# Reshaping a minibinder against a BLUF domain protein

A cysteine, the first of an adjacent pair at the end of a helix, is the landmark of this site on a BLUF domain-containing protein from the Rhizobium/Agrobacterium group. The same helix carries a phenylalanine and two glutamates, then runs through a loop into a strand.

Target sequence: MPEETVLPFYRLLYRSKITLNMSHDELNRQIDDIVASSCTANADVGLTGALIAFEGMFIQVLEGSLAPLERTFERICCDLRHRHVQLVDLAAAEQRLFADWNMVRVDHDGGLARLYDMLGKSELPHLDVAKASSLISLMLSVLPPSRAH

Starting minibinder, 94 residues: MDVLEKLKDALRKVRAPITLIVEGKKNEVYNSEPIYTEEDVKEVIKLAPELIKESKSNVIVVIILLEDGRKILIRVTRDEDDGEIIRRIPVRRR

Predicted complex (target, then binder):
């Protein structure tokens, strides 16, 4: 059996600065629209992932086959609703971690509180590749367990 | 040949493989030469502000594909808040 076919997926983590300038309620509606649009687009190309929108930043994880993943990130870079896009990590993966979600917003009420408790406020502004794995684990810890398939 | 086409022709002289994205239209400029240098990135950076100015686009992404599989994405926007935001994005394999 070919052992090297075990890693068919990639996982991408980026952060960016939100450029939307509006009230808190309007901003949340726009972010929910982004998540809904992401769900549709991701389903079409076989991507899964999660999004944090917190203190004027987007932090997003995407997973899937490399070509669709890269094309989607390229479209994300063209989006004018954010700027200063920084790719934090892109690495091979053995399996999806967010398999149940074409996109899910992690920073809803209960999830955000757990993010703060487990990560600490100071870690999000200083996200780098060394912290990417810890952040992804934290994101998973506040979501229901993913079902295997 | 208009100014946009002249700028695209200049991008084709960059020795690394290049992809240009202008408002959903993807242009691919390929270079059969095997040589990549940091000067290729600098040449793209020099051209990008004028390219967005002439293109009617609010955003341009230029993608340079490196021999080791990394990609450098250079994002240029017309918005003065962004100025000329340029991002280098390595693609890493493990």

Every structure and effect here comes from prediction, not measurement.

At the start, the binder lays I21, V59, V61, I63 and L73 from its sheet over target E74, C77, C78 and L80. Each step makes changes to binder residues in the running best and is judged against it.

## Step 1: P17L + P90I

Both prolines sit in loops, neither in steady contact with the target. With these changes introduced, predicted affinity falls, and the starting design stays. The new I90 only grazes target L87, while binder R75 gains packing on target C77 and binder L73 loses it. Proline restricts the backbone, so looser loops may be the cost.

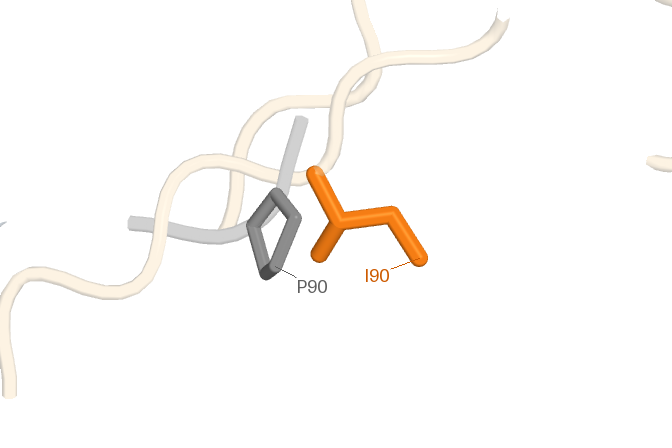
P90I, with the old side chain gray and the new one orange; target residues, blue in close-ups, are too distant to appear here. Throughout, dashed lines are the polar contacts of just the one model drawn; a bond that most other predictions lack is treated as absent in the text.

## Step 2: R75N + I89A + R92K

R75, on strand 4, hydrogen-bonds to the backbone of target C77, D79 and H82. In the binder's tail, I89 rests on target F73 and L87, and R92 makes only glancing contact. Due to these changes, the modelled interaction is badly undermined, and they are dropped. No reliable binding arrangement emerges. Asparagine is probably too short to replace arginine's bonds, though the other changes may share the blame.

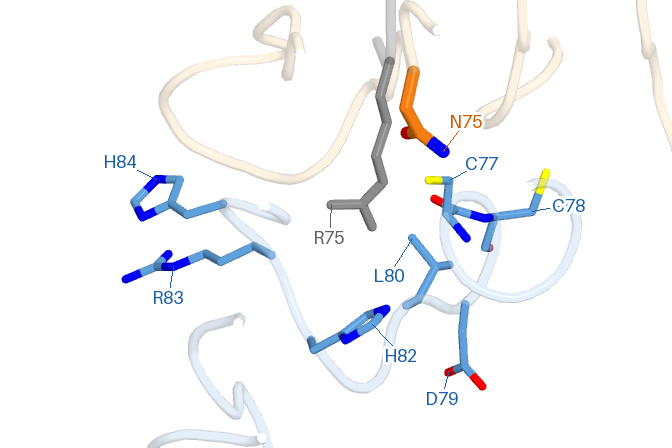
R75N beside target C77, C78, D79, L80 and H82.

## Step 3: G83P + R88Y + R93P

None of these loop residues holds a steady target contact. The predicted outcome is a gain of affinity, and all three changes enter the running best. Y88 packs against target E70, F73, L87 and L90 and hydrogen-bonds to the E70 backbone. A ring with a polar tip suits this greasy patch with an acidic rim, making tyrosine the likeliest contributor. The prolines form no lasting contacts but could help by stiffening their loops.

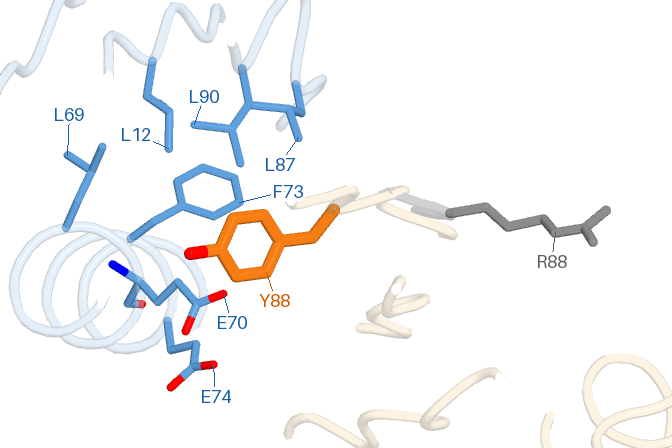
R88Y among target E70, F73, E74, L87 and L90.

## Step 4: I21N

I21, on strand 1, lies against target E74 and C78. In the prediction, I21N seems to hurt binding, so isoleucine stays. Asparagine keeps neither contact, which suggests that this position needs nonpolar surface to cover the target helix.

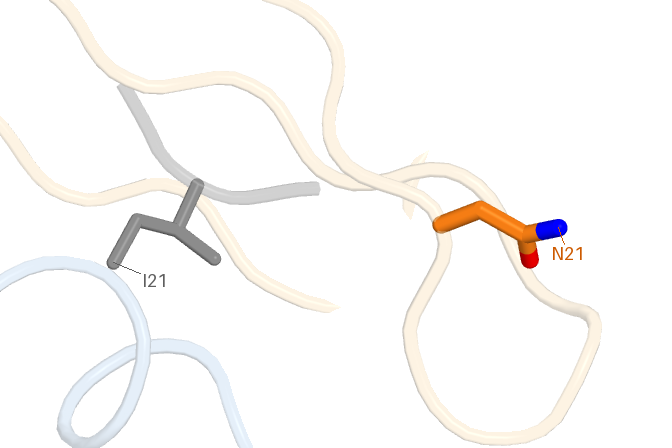
I21N, with no target residue near enough to draw.

## Step 5: V59S + L73Y + R87F

V59, on strand 3, touches target C78 and L80. L73, on strand 4, covers target C77, and R87, on strand 5, brushes target L87. With the trio introduced, computed affinity falls sharply, and the running best stands. S59 retains target L80 but loses C78, Y73 leaves target C77 for F73 and E74, and F87 remains marginal. Stripping cover from both cysteines is a plausible cause.

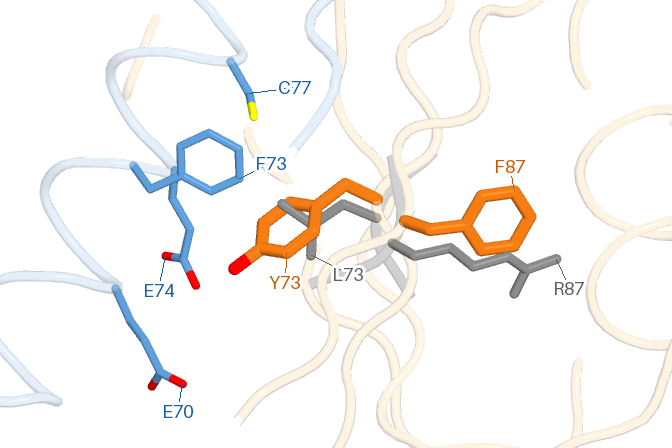
L73Y + R87F with target E70, F73, E74 and C77.

## Step 6: D40L + K71R + P90I

K71, on strand 4, forms salt bridges with target E70 and E74. D40, in helix 2, has no steady partner on the target, and P90 now skims target L90. Due to this set, the predicted interaction is severely weakened, and nothing is kept. The binder cannot be placed with confidence, so contacts cannot tell us which change is responsible.

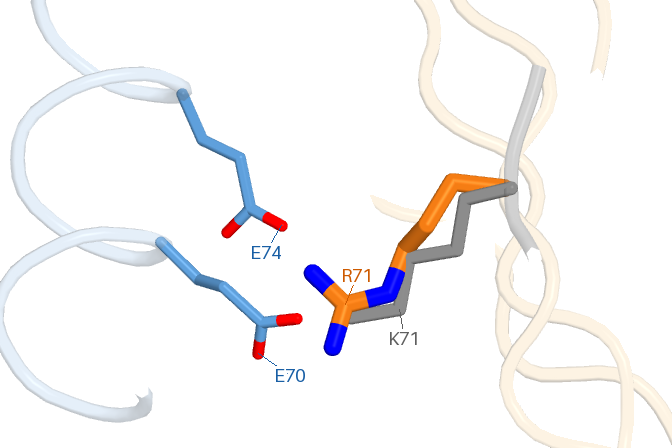
K71R beside target E70 and E74.

## Step 7: I21W + V59L + R87Y

I21 and V59 share target C78, reaching target E74 and L80 respectively, while R87 is at the fringe. The predicted outcome is a loss of affinity, and the set is discarded. L59 keeps valine's partners and Y87 stays peripheral, but W21 touches only target C78, and a salt bridge from binder K26 to target E74 disappears. The bulkier side chains may keep the sheet from seating closely.

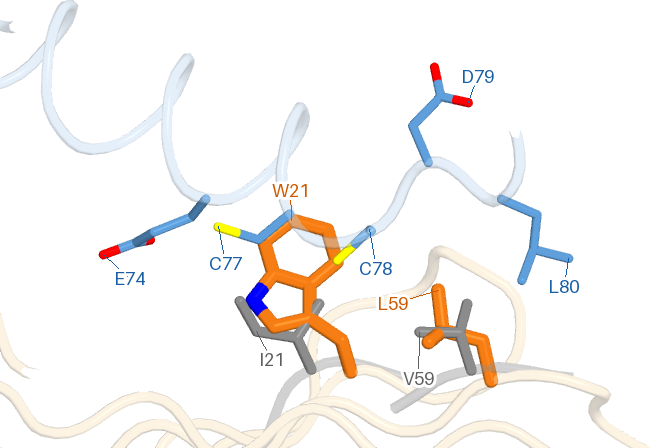
V59L + I21W with target E74, C77, C78, D79 and L80.

## Step 8: R75E + I86W + R92Y

R75 holds the target backbone at C77, D79 and H82. I86, on strand 5, nestles against target F73, C77 and V85, and R92 grazes target L90 to A92. As modelled, the combination seems to hurt binding greatly, and it is dropped. No dependable complex is predicted. Glutamate cannot donate arginine's hydrogen bonds and should be unwelcome among backbone carbonyls, while tryptophan may overfill its space.

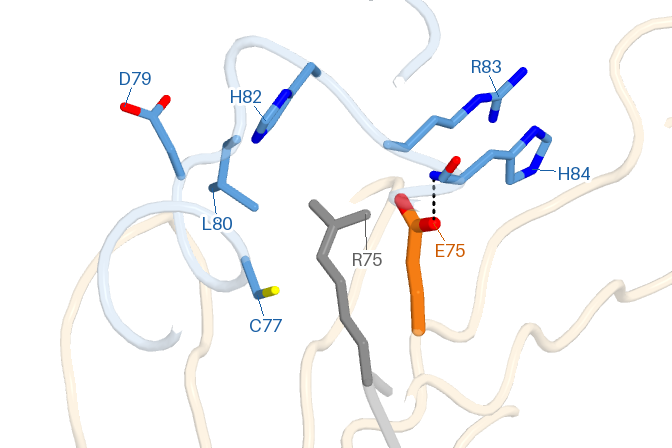
R75E near target C77, D79, L80, H82, R83 and H84.

## Step 9: D9K + V59I

D9, in helix 1, lacks a steady target contact, and V59 sits on target C78 and L80. With both changes introduced, predicted affinity rises, giving a new running best. I59 keeps the same partners, and binder T77 now meets target L80 too. Isoleucine plausibly fills a little more space while keeping the β-branching that strands favor. K9 stays out of contact, though its charge could contribute.

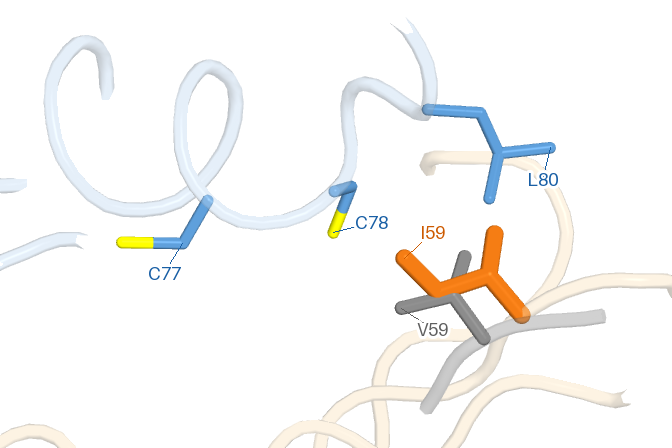
V59I against target C77, C78 and L80.

## Step 10: P17L

This loop proline still has no lasting contact with the target. Due to P17L, the computed interaction is undermined, and proline stays. Leucine finds no partner either, yet binder K26 loses target E74 and binder T77 loses target L80. The effect looks indirect, perhaps through loop shape, and could explain some of the loss in step 1.

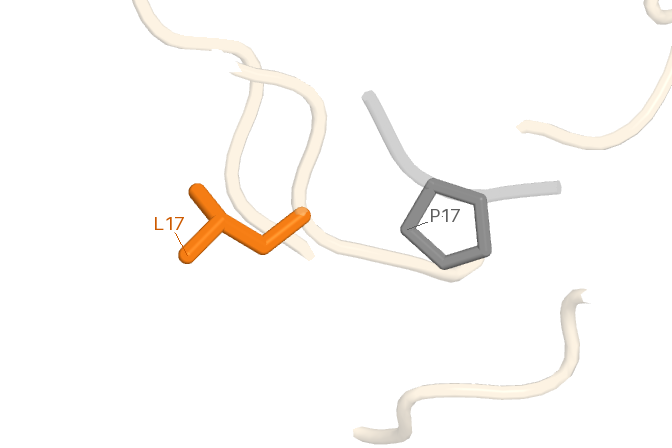
P17L, with no target residue within drawing range.

## Step 11: I86Q + Y88E + R94E

I86 covers target F73, C77 and V85. Y88 lies on target F73 and L87 and hydrogen-bonds to target E70 and E74, while the terminal R94 leans on target E94. The predicted outcome is a large loss of affinity, so the running best is unchanged. Binder Q86 bonds to the backbone of target L87 but gives up C77 and V85, and binder E94 merely skims target A91 and A92. E88 lands close to target E70 and E74, so charge repulsion probably compounds the lost packing.

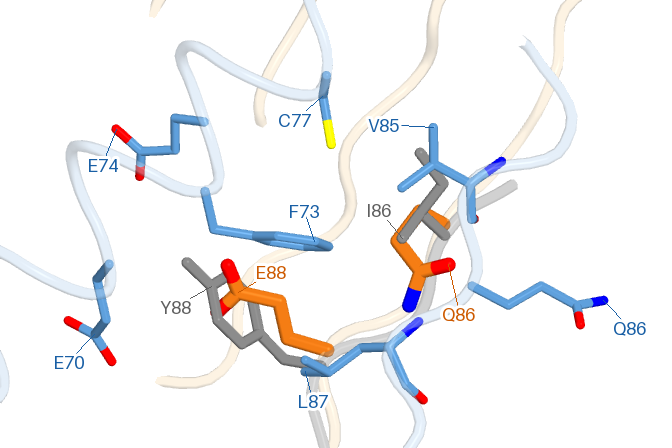
Y88E + I86Q with target E70, F73, E74, C77, V85 and L87.

## Step 12: K71R + V91R

K71 bridges target E70 and E74, and V91, in the tail, contacts target Y10, L90 and A91. The pair seems binding-neutral in the prediction and is not adopted. R71 bridges only to target E70. R91 pairs with target D89 and makes backbone hydrogen bonds to target L90 and A92. Among other shifts, binder I86 loses target C77 and binder Y88 loses target E70, so gains and losses may cancel. Arginine at 71 is tolerated here, making it a doubtful sole culprit for step 6.

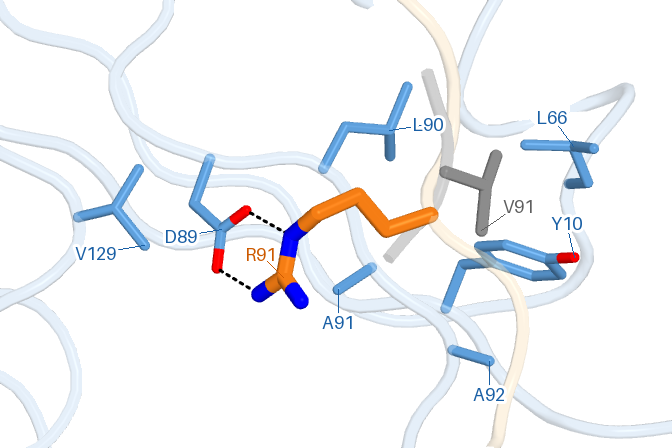
V91R among target Y10, D89, L90, A91 and A92.

## Step 13: I59M

I59 rests on target C78 and L80. With methionine introduced, expected affinity falls steeply, and isoleucine is retained. M59 touches the same residues, and binder E80 gains a salt bridge to target R83. However, binder T77 leaves target L80, and binder Y88 loses its bond to the target E70 backbone. A longer, unbranched chain probably fits less well, so hydrophobicity alone seems insufficient.

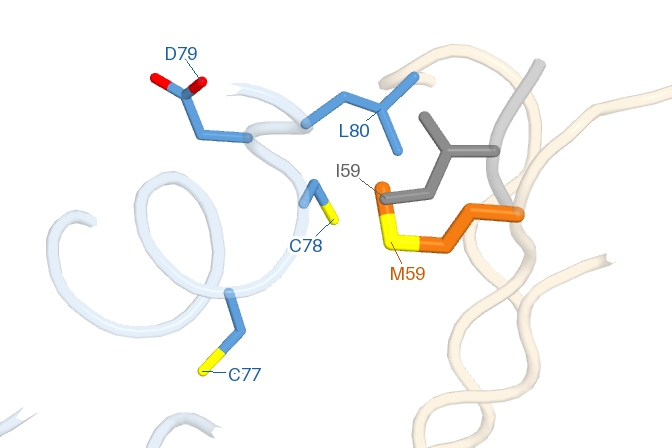
I59M beside target C77, C78, D79 and L80.

## Step 14: Y88I

Y88 combines packing on target E70, F73 and L87 with hydrogen bonds to target E70 and E74. Due to Y88I, the predicted interaction is heavily undermined, and tyrosine stays. No trustworthy placement of the binder remains. This single change shows how much the design depends on the tyrosine, presumably because isoleucine lacks its reach, flat ring and hydroxyl.

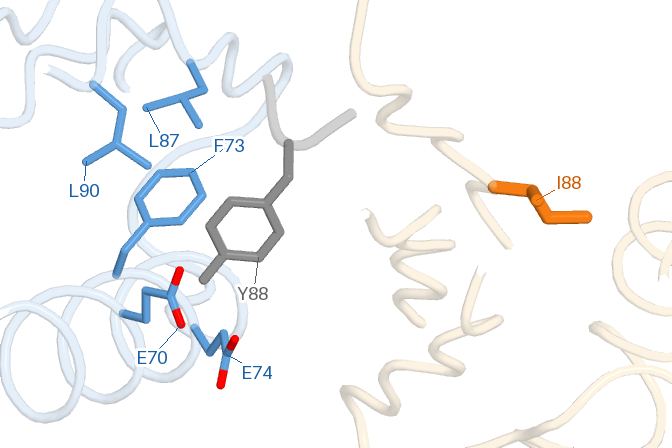
Y88I with target E70, F73, E74, L87 and L90.

## Step 15: L65Y

L65, on strand 3, makes no steady contact with the target. The predicted outcome is a gain of affinity, and L65Y joins the running best. Y65 also stays off the interface. Binder E80 gains a salt bridge to target R83, but that bridge appears in steps 12 and 13 without a net benefit, so the contacts do not really explain this result.

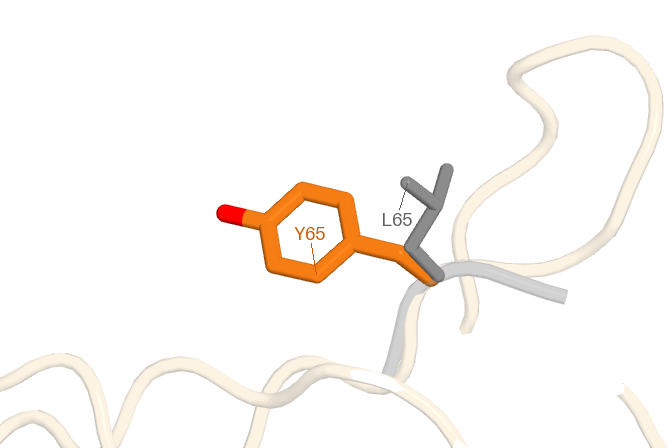
L65Y, with no target residue close enough to show.

## Step 16: A16P + P34K

Both are loop residues without a regular partner on the target. In the model, the pair seems to hurt binding and is left out. Neither new residue engages the target, but binder K26 loses its bridge to target E74, and binder R75 and E84 lose packing on target R83 and H84, respectively. Altered loop geometry may be shifting the sheet.

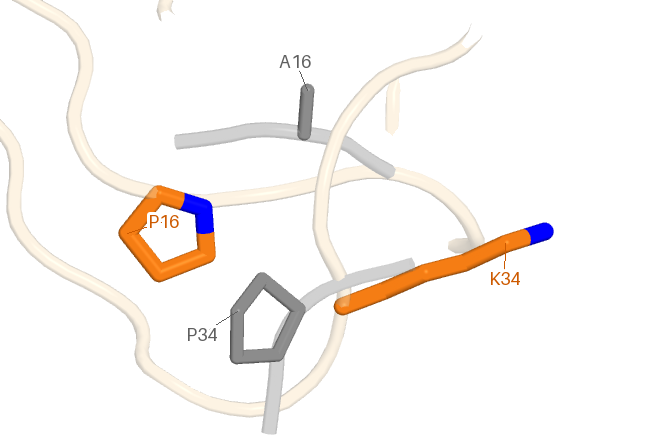
A16P + P34K, with no target residue near enough to appear.

## What this target wants

The overall best is the design from step 15, carrying D9K + V59I + L65Y + G83P + R88Y + R93P. It is predicted to bind far better than the start, with a confidently modelled interface.

Final sequence: MDVLEKLKKALRKVRAPITLIVEGKKNEVYNSEPIYTEEDVKEVIKLAPELIKESKSNIIVVIIYLEDGRKILIRVTRDEDDPEIIRYIPVRPR

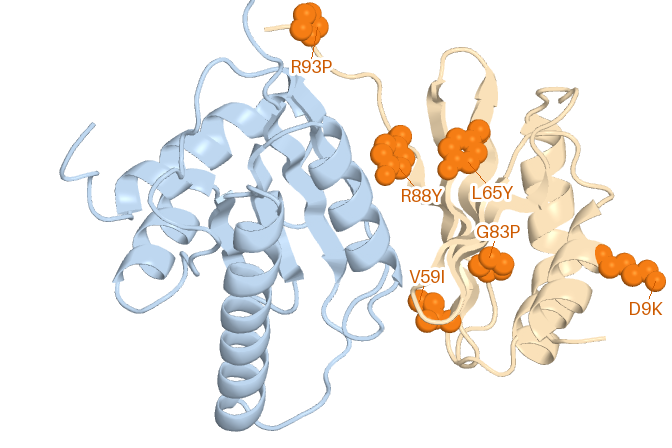
The whole final complex, with the target pale blue, the binder pale orange and side chains that differ from the start as orange spheres.

The predictions favor a closely fitted aliphatic surface over target E74, C77, C78 and L80, supplied by binder I21, I59, V61, I63 and L73. Position 59 does best with a β-branched hydrophobe, and designs with polar or bulkier replacements at 21, 59 or 73 fare worse, apart from the small move from valine to isoleucine. Around target F73, they favor isoleucine at binder 86 and especially tyrosine at 88, which serves both the nonpolar patch and its acidic rim.

The favored polar contacts are binder R75 to the target backbone at the helix end, and binder K26 and K71 to the helix's glutamates. The tail follows the target strand, with binder V91 on target Y10 and L90 and binder R92 paired with target D89.

The predictions argue against acidic residues at binder 75 and 88, although both are tested only alongside other changes, and against removing binder P17. They also favor tyrosine at binder 65, a reminder that residues outside the interface can still matter.